Improving a minibinder against a SelB winged helix domain

The target is translation elongation factor SelB winged helix type 3 domain-containing protein, from a Chloroflexota bacterium.

Target sequence: MDPPHRRLAERRLVAALRRLHRRDPLRAEVRTDAVLRELRADPGERLPAGHRGGGSLRPLSDADLLAIVDALVASGRLLRRGHRVRLPEHEPIILDSEMRARVDRLLSGLRDAGAETPRVEGVAARLGIPPGVVTQLRGAGELVQVGEGIDYPRDVLNGLLSRMAEIATGGPLTITRVRDVLRTSRRHAEALLAYRRAQGRKRDRVGVR

Starting binder: MSEDEVYRRALRELRRVARAAGAGSEEQIRAQARYLLQLYRVFRRRGLDPDDERFWRRQMRAQLEEFRRYLAAQ

Folding the sequences together gives this model.
């Protein structure tokens, strides 16, 4: 793809995502396939057909567009988590300073609890945090729900998964070993193991051929 | 729509959800209604059109569904 056509496609992808963010401002991230659908639905997204710039022109394939998405992510113009993307300037959580402070107390309390976190809904209720805010935190990735009523701050979860990977090098990764090493409950250990298995399945699905 | 109307409409809809669920304290309902009013103010400040009934109704419906799920999980 020549540089002018690539820059046009990049601008239209960004514009499509911006429209999706404006349509659903509390949606932290948008599925990549939804961005492609939004782009193709826009009457202005078609590239010119004809003989300008040399060679035959063809409509951009999904593969072409995904390659452009990859380039936008690599340059920091898009942020990607799995199959979802957002614009860097999109603020997925709409909070005033007082609510931000309450959210910070929630996250701090969950960090202090380590691997055995209290139910997030109960803590949020005590701090006066509405459920819509908890949902926004999960959508933005500040909280990760690994089971019913079991959430971890992203950084805590990443640390727990790293420790579980270390445990796995020394033998089978069992509920008992996870409970003992992470100093958590059976319920939390089961949720963490289920979450880890689900993440492995996602990686395998992409690589299965 | 005025801020008072936004708040009163939110209260009516949230109370309807709470009655159907057989759950939800008045404190929880009012906290969620104040959050909806805060969203209205932020959307207006960011140049979104929260007075566009299609846009605002979509946002409201999403928040009512979140509240319903929250009550069911208690």
């Amino acid at each position: 793809m020549d540089p002018p056509h690539r820059r046009l496609a990049e601008r239209r992808l960004v514009a499509a995502l911006r429209r999706l963010h404006r349509r659903d401002p509390l949606r932290a991230e948008v599925r990549t396939d939804a961005v492609l659908r939004e782009l193709r639905a826009d009457p202005g997204e078609r590239l010119p057909a004809g003989h300008r710039g040399g060679g035959s022109l063809r409509p951009l394939s999904d593969a072409d567009l995904l390659a452009i998405v990859d380039a936008l992510v690599a340059s920091g113009r898009l942020l990607r988590r799995g199959h979802r993307v957002r614009l860097p300037e999109h603020e997925p959580i709409i909070l005033d300073s007082e609510m931000r402070a309450r959210v910070d107390r929630l996250l701090s309390g969950l960090r202090d609890a380590g691997a055995e976190t209290p139910r997030v809904e109960g803590v949020a209720a005590r701090l006066g945090i509405p459920p819509g805010v908890v949902t926004q935190l999960r959508g933005a990735g500040e909280l990760v729900q690994v089971g019913e009523g079991i959430d971890y701050p992203r950084d805590v979860l990443n640390g727990l998964l790293s420790r579980m990977a270390e445990i796995a090098t020394g033998g089978p990764l069992t509920i008992t070993r996870v409970r003992d090493v992470l100093r958590t409950s059976r319920r939390h250990a089961e949720a963490l193991l289920a979450y880890r298995r689900a993440q492995g399945r996602k990686r395998d699905r992409v690589g299965v051929r | 729509m005025s801020e008072d109307e936004v708040y009163r409409r939110a209260l009516r809809e949230l109370r309807r959800v709470a009655r159907a669920a057989g759950a939800g304290s008045e404190e929880q309902i009012r906290a969620q209604a104040r959050y909806l009013l805060q969203l209205y103010r932020v959307f207006r400040r960011r140049g979104l059109d929260p007075d566009d009934e299609r846009f605002w109704r979509r946002q409201m419906r999403a928040q009512l569904e979140e509240f319903r799920r929250y009550l069911a999980a208690q």

None of these binders has been made or tested, and all structures and binding effects are computed predictions.

What happens when the starting binder changes L to S at position 39 and V to T at 42, in helix 2, and E to R at 66, in helix 3? The start has no reliable placement on the target, so the old contacts are unknown.

Result: The variant is a poorer predicted binder. It has no reliable placement either, so contacts cannot explain the difference.

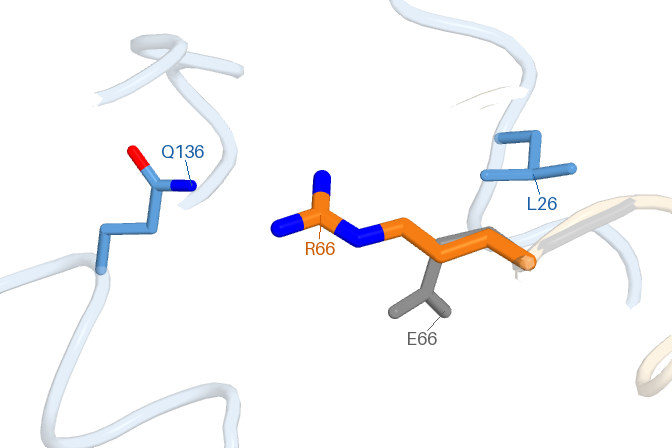
E to R at 66 near target L26 and Q136, with the old binder laid onto the new pose; in close-ups, old side chains are gray, new ones orange and target residues blue. Each close-up shows one of several predicted models, with close polar atoms joined by dashes; the text follows the consensus of the predictions, so the two can differ.

How does the start respond to Q to K at position 32, L to A at 39 and F to H at 43, all in helix 2?

Result: The calculation disfavors this variant, and its position remains uncertain. Giving up hydrophobic surface at 39 and 43 may contribute.

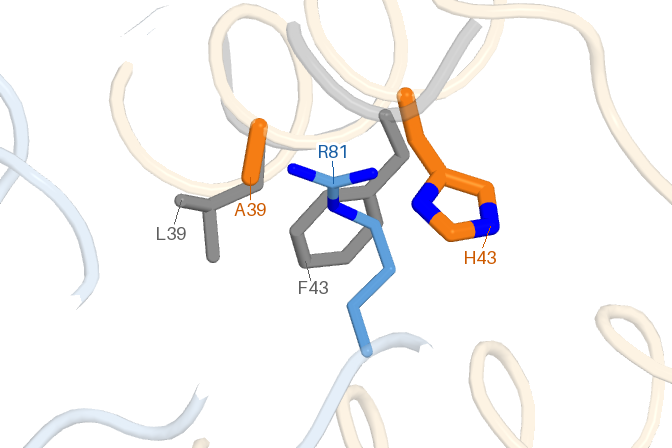
F to H at 43 and L to A at 39, with target R81, the old binder laid onto the new pose.

What about R to M at position 46, in helix 2, with E to K at 66?

Result: The pair is predicted to be harmful. Both swaps alter charge, but without a dependable pose the cause is unclear.

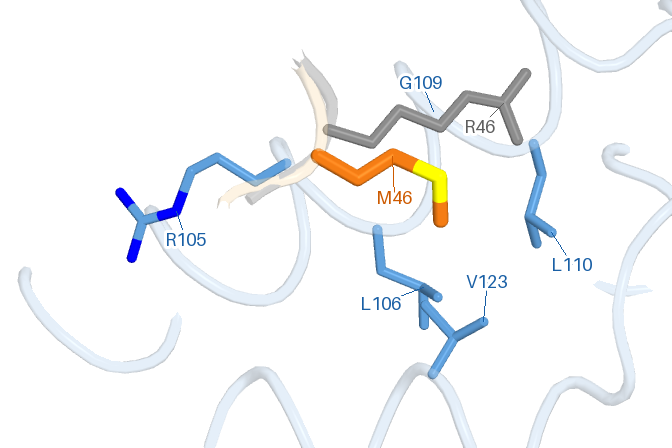
R to M at 46 near target R105, L106 and V123, with the old binder laid onto the new pose.

What does Q to R at position 32 do alone?

Result: Adding this positive charge gives a poorer predicted binder, still with no settled position. The start remains the best design so far.

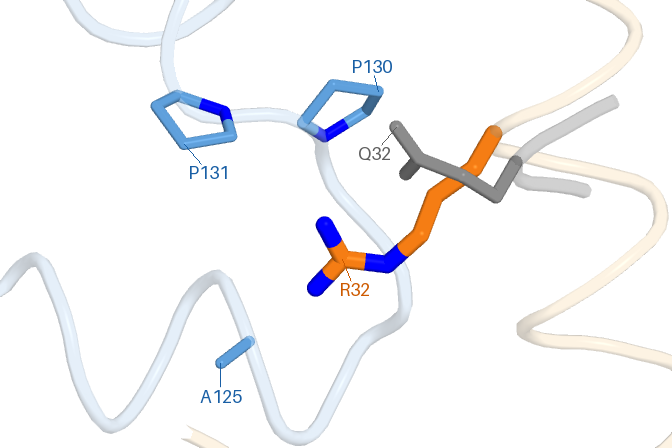
Q to R at 32 near target A125, P130 and P131, with the old binder laid onto the new pose.

How does the start fare with S to T at position 2, in the opening loop, D to E at 4, in helix 1, and Y to F at 35, in helix 2?

Result: The calculation favors this variant, and it becomes the best design so far. The binder now has a defined pose, with its F35 against target P130, G132 and V133, a nonpolar patch suited to an aromatic ring. Binder T2 and E4 make no lasting contact, though no swap can be credited alone.

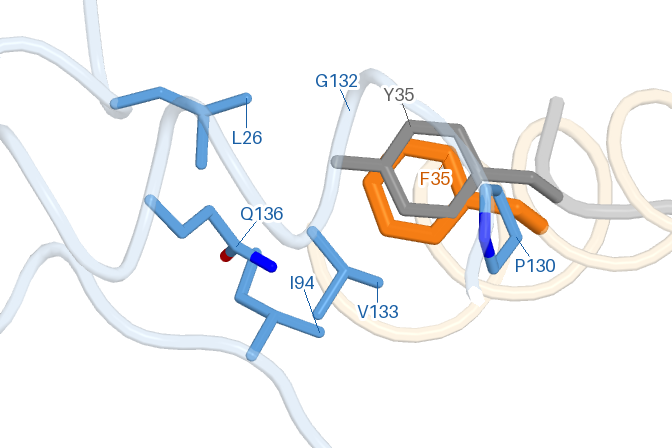
Y to F at 35, with target P130, G132, V133 and Q136.

Does L to A at position 14 matter? This helix 1 leucine has no consistent contact with the target.

Result: The swap is predicted to be helpful and is carried forward. The alanine also stays clear of the target, but binder Q38 gains contact with target L95, while binder Q59 loses a hydrogen bond to the backbone of target R23. The effect is probably indirect, perhaps through how the helices settle together.

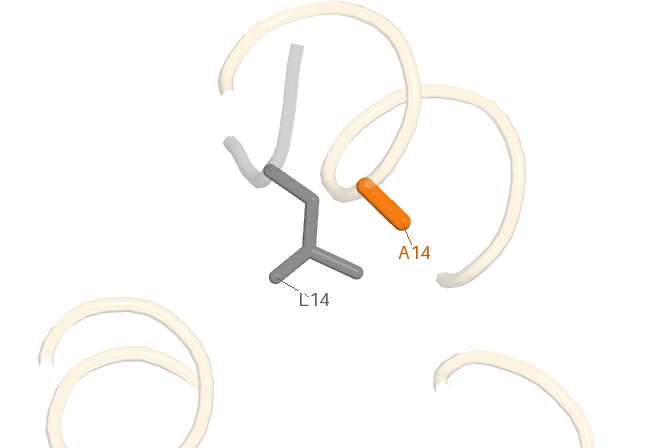
L to A at 14, with no target residue close enough to draw.

What follows from F to M at position 43 and F to E at 67? Binder F43 rests on target P25 and L26, and binder F67, in helix 3, on target P131.

Result: This is a much poorer predicted binder, with no reliable pose. Both rings covered nonpolar surface, which a flexible methionine and a charged glutamate probably cover less well.

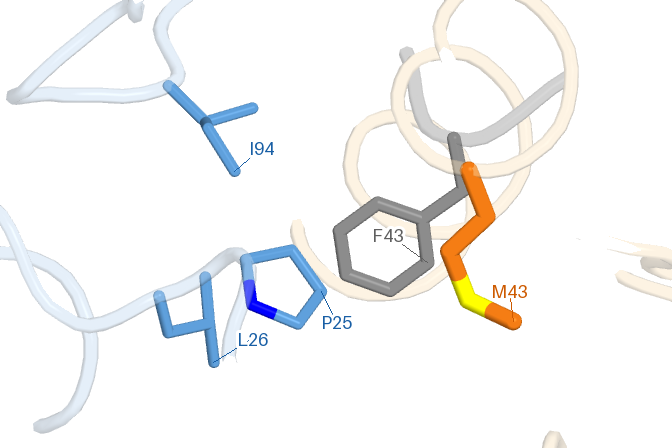
F to M at 43, with target P25, L26 and I94.

How do L to Y at position 48, Q to F at 63 and F to Y at 67 fare? Binder L48, in a loop, lies against target R22 and P25, binder Q63 against target L26, and binder F67 against target P131.

Result: The calculation strongly disfavors the set, and the pose becomes uncertain. Each swap adds bulk at a contact, so crowding is plausible.

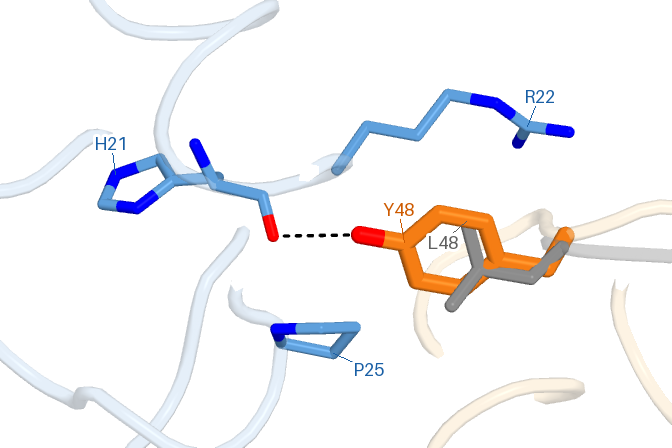
L to Y at 48, with target H21, R22 and P25.

What about R to E at position 34 with Y to K at 70? Binder R34, in helix 2, sits near the like-charged target R102. Binder Y70, in helix 3, touches target E121, A125 and P131 and hydrogen-bonds to the backbone of the first two.

Result: The pair is predicted to be very harmful, leaving no dependable pose. Any relief of repulsion may be outweighed by placing a charge beside target P131, or by bringing binder E34 near target D96 and E98.

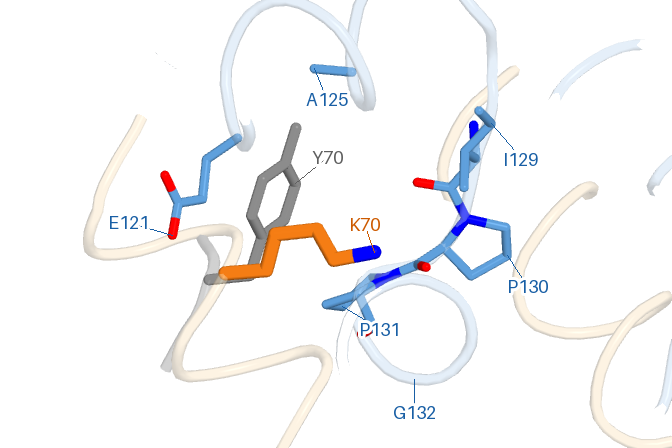
Y to K at 70 near target E121, A125 and P131, with the variant laid onto the earlier design's pose.

What is the effect of Q to E at position 28, in helix 2, where the glutamine only grazes target A125?

Result: The variant is a poorer predicted binder. Binder E28 makes no lasting contact, and binder Y70 stops packing against target E121. Repulsion from that target glutamate is one possible reason.

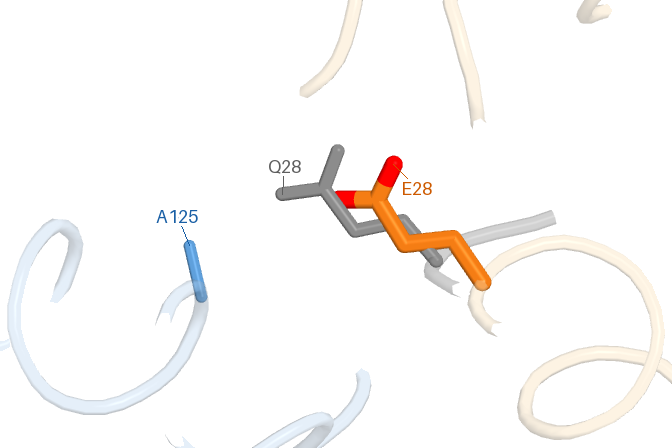
Q to E at 28, with target A125.

How do V to A at position 6 and L to F at 48 turn out? Binder V6, in helix 1, has no regular target contact, while binder L48 meets target R22 and P25.

Result: The calculation disfavors the pair. Neither new residue holds a contact, suggesting that a ring fits poorly at 48, although position 6 may contribute. Binder R46 gains target H90, binder V42 shifts from target I94 to I93, and binder Q38 leaves target L95.

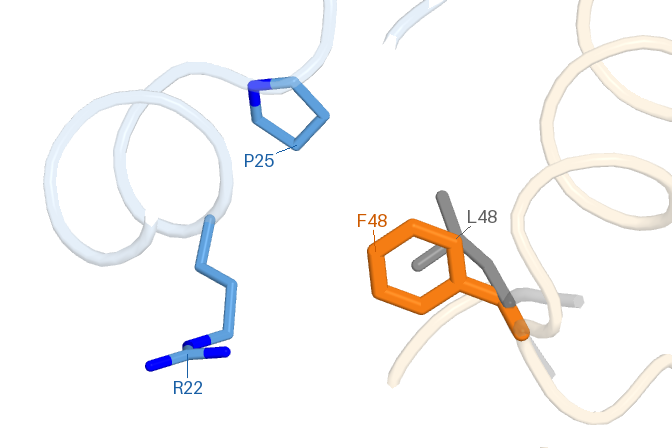
L to F at 48, with target R22 and P25.

What if F to Y at position 35 restores the original residue? The phenylalanine now touches target P130, G132, V133 and Q136.

Result: The swap is predicted to be harmless, but brings no gain and is not kept. Tyrosine covers the same nonpolar patch and hydrogen-bonds to target Q136, while binder A31 loses contact with target P130. Either ring appears to serve, so removing the hydroxyl may not explain the earlier improvement.

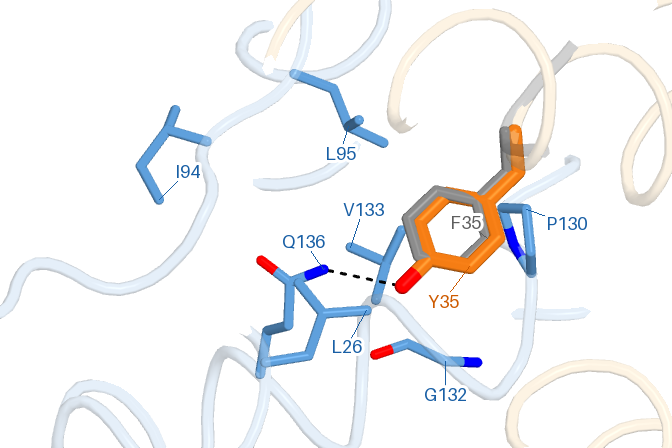
F to Y at 35, with target P130, G132, V133 and Q136.

What comes of Q to R at position 32, F to T at 35 and G to D at 47? Binder Q32 brushes target P130 and P131, binder F35 covers the neighboring patch, and binder G47, in a loop, skims target R22.

Result: A much poorer predicted binder emerges, without a settled pose. Threonine is probably too small to replace the ring, though the other swaps may share the blame.

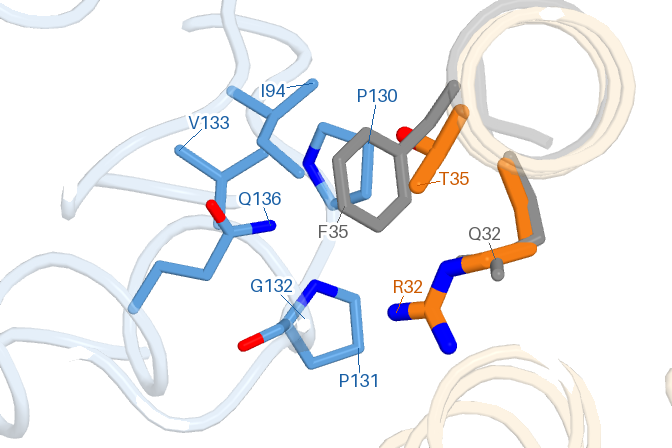
F to T at 35 and Q to R at 32 near target P130, P131 and V133, with the variant laid onto the earlier design's pose.

What does E to K at position 66 do alone? The glutamate hydrogen-bonds to target T135.

Result: The reversal is predicted to be harmful, even though lysine keeps that bond and reaches target P131. Binder R46 gains target H90, but binder F43 loses target L26, binder Q38 loses target L95, and binder V42 moves from target I94 to I93. The lost packing may outweigh the gains.

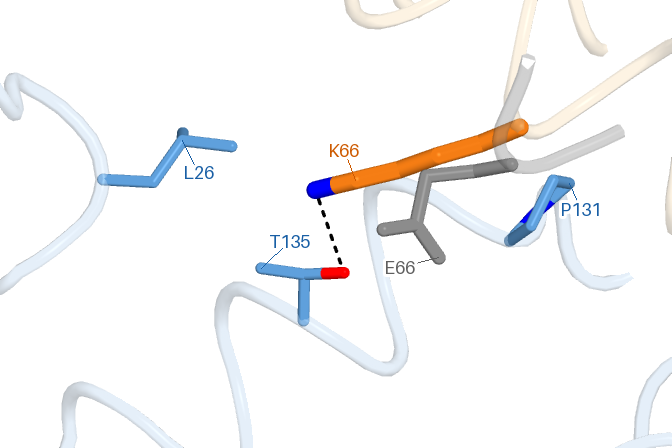
E to K at 66, with target L26, P131 and T135.

How about Q to L at position 59 with F to V at 67? In helix 3, binder Q59 leans on target P25 and binder F67 on target P131.

Result: The calculation strongly disfavors this variant, which has no reliable placement. Valine may be too short to reach target P131, but its effect cannot be separated from the leucine's.

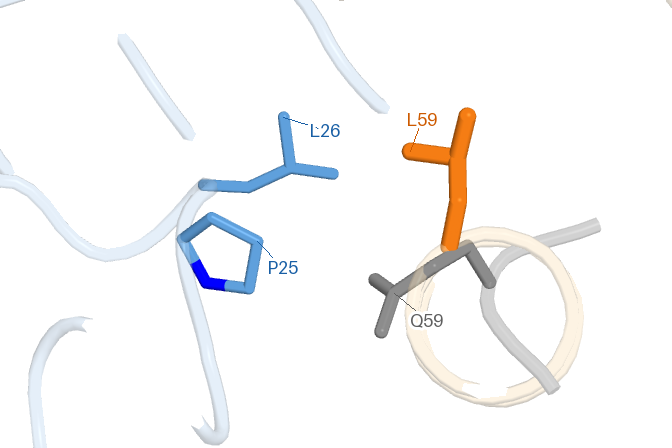
Q to L at 59, with target P25 and L26.

What happens with R to F at position 58 and Y to E at 70? Binder R58, in helix 3, lightly touches target R23, and binder Y70 contacts target E121, A125 and P131.

Result: Together they are predicted to be very harmful. Binder F58 makes no lasting contact. Binder E70 still touches target A125 and P131 but lacks the backbone hydrogen bonds, and target E121 may repel it. Binder R34 and R46 gain contacts, while binder Q38, F43 and L48 lose packing.

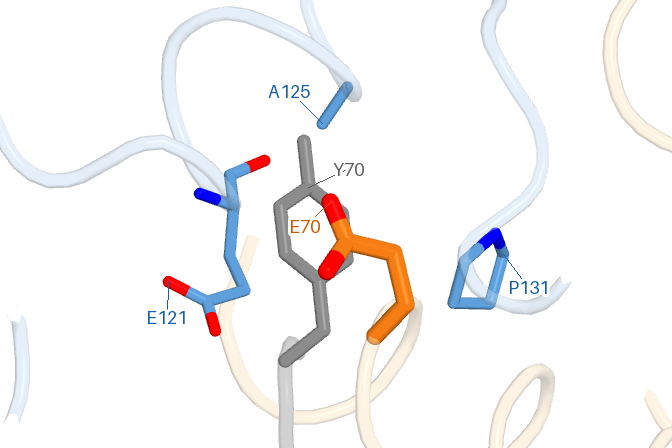
Y to E at 70, with target E121, A125 and P131.

And Y to V at position 70 with A to L at 73? The tyrosine has the same contacts, and binder A73, near the end of helix 3, has no regular ones.

Result: This is a better predicted binder and becomes the best design so far. Binder V70 touches only target P131, and binder L73 stays free. Binder R46 gains target H90 and binder V42 shifts to target I93, but disfavored variants did that too; binder Q38 and L48 lose some packing. The tyrosine's hydrogen bonds seem dispensable, and an uncharged replacement may suit the site, though the leucine could contribute.

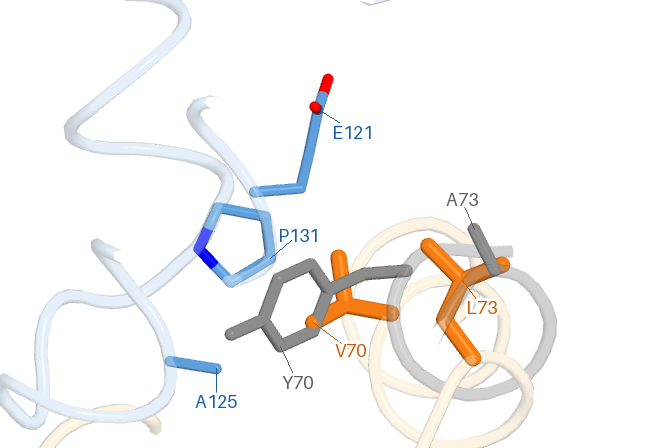
Y to V at 70 and A to L at 73, with target E121, A125 and P131.

What results from P to V at position 50 and Q to I at 59? Binder P50, in a loop, makes no lasting contact, and binder Q59 rests on target P25.

Result: The pair is favored by the calculation and kept. Binder V50 stays free, binder I59 packs against target P25, and binder L48 regains that proline. Binder L48, D52 and F55 give up a backbone hydrogen bond, a salt bridge and packing, respectively, with target R22. Better nonpolar cover of target P25 may explain the gain, as may a reshaped loop.

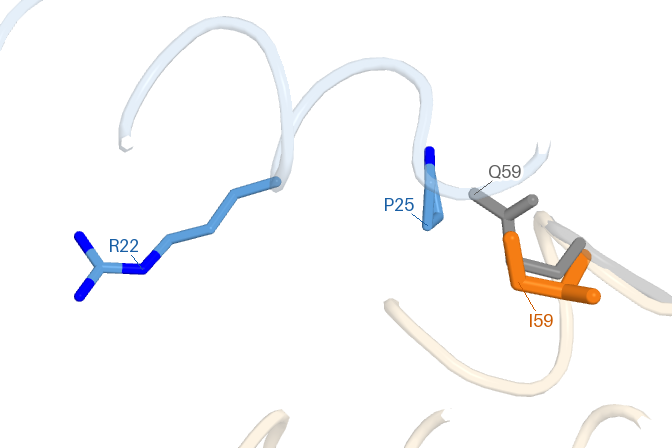
Q to I at 59, with target R22 and P25.

That variant is the best overall, a far better predicted binder than the start, with a confidently modelled interface. It carries the new residues T2, E4, A14, F35, V50, I59, V70 and L73.

Final binder: MTEEEVYRRALREARRVARAAGAGSEEQIRAQARFLLQLYRVFRRRGLDVDDERFWRRIMRAQLEEFRRVLALQ

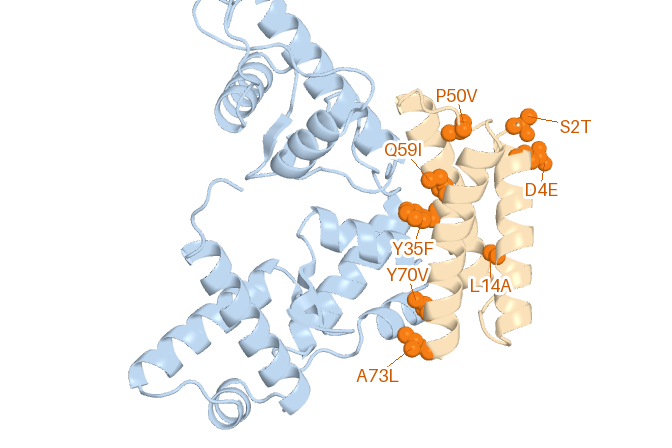
The final complex, with the target pale blue, the binder pale orange and side chains that differ from the start as orange spheres.

The predictions favor nonpolar cover of two proline-containing patches. At target P130 to V133, the binder offers A31, an aromatic ring at 35 (F or Y), F67 and an uncharged residue such as V at 70. Around target P25, L26 and I93, it offers L39, V42, F43, L48, F55 and I59.

Polar contacts border these patches in the final model, though none was tested alone. Binder E27 pairs with target R102, binder R34 with target D96 and E98, and binder R45 with target E91. Binder R46 hydrogen-bonds to target H90 and nearby backbone, binder R58 to the backbone of target R22 and R23, and binder Q38 to that of target I94.

The clearest swaps to avoid, each disfavored alone, are E at binder position 28, K at 66 and, in the starting design, R at 32. Evidence from combined swaps also argues against losing the ring at 35, replacing F43 or F67, putting a ring at 48 and placing a charge at 70.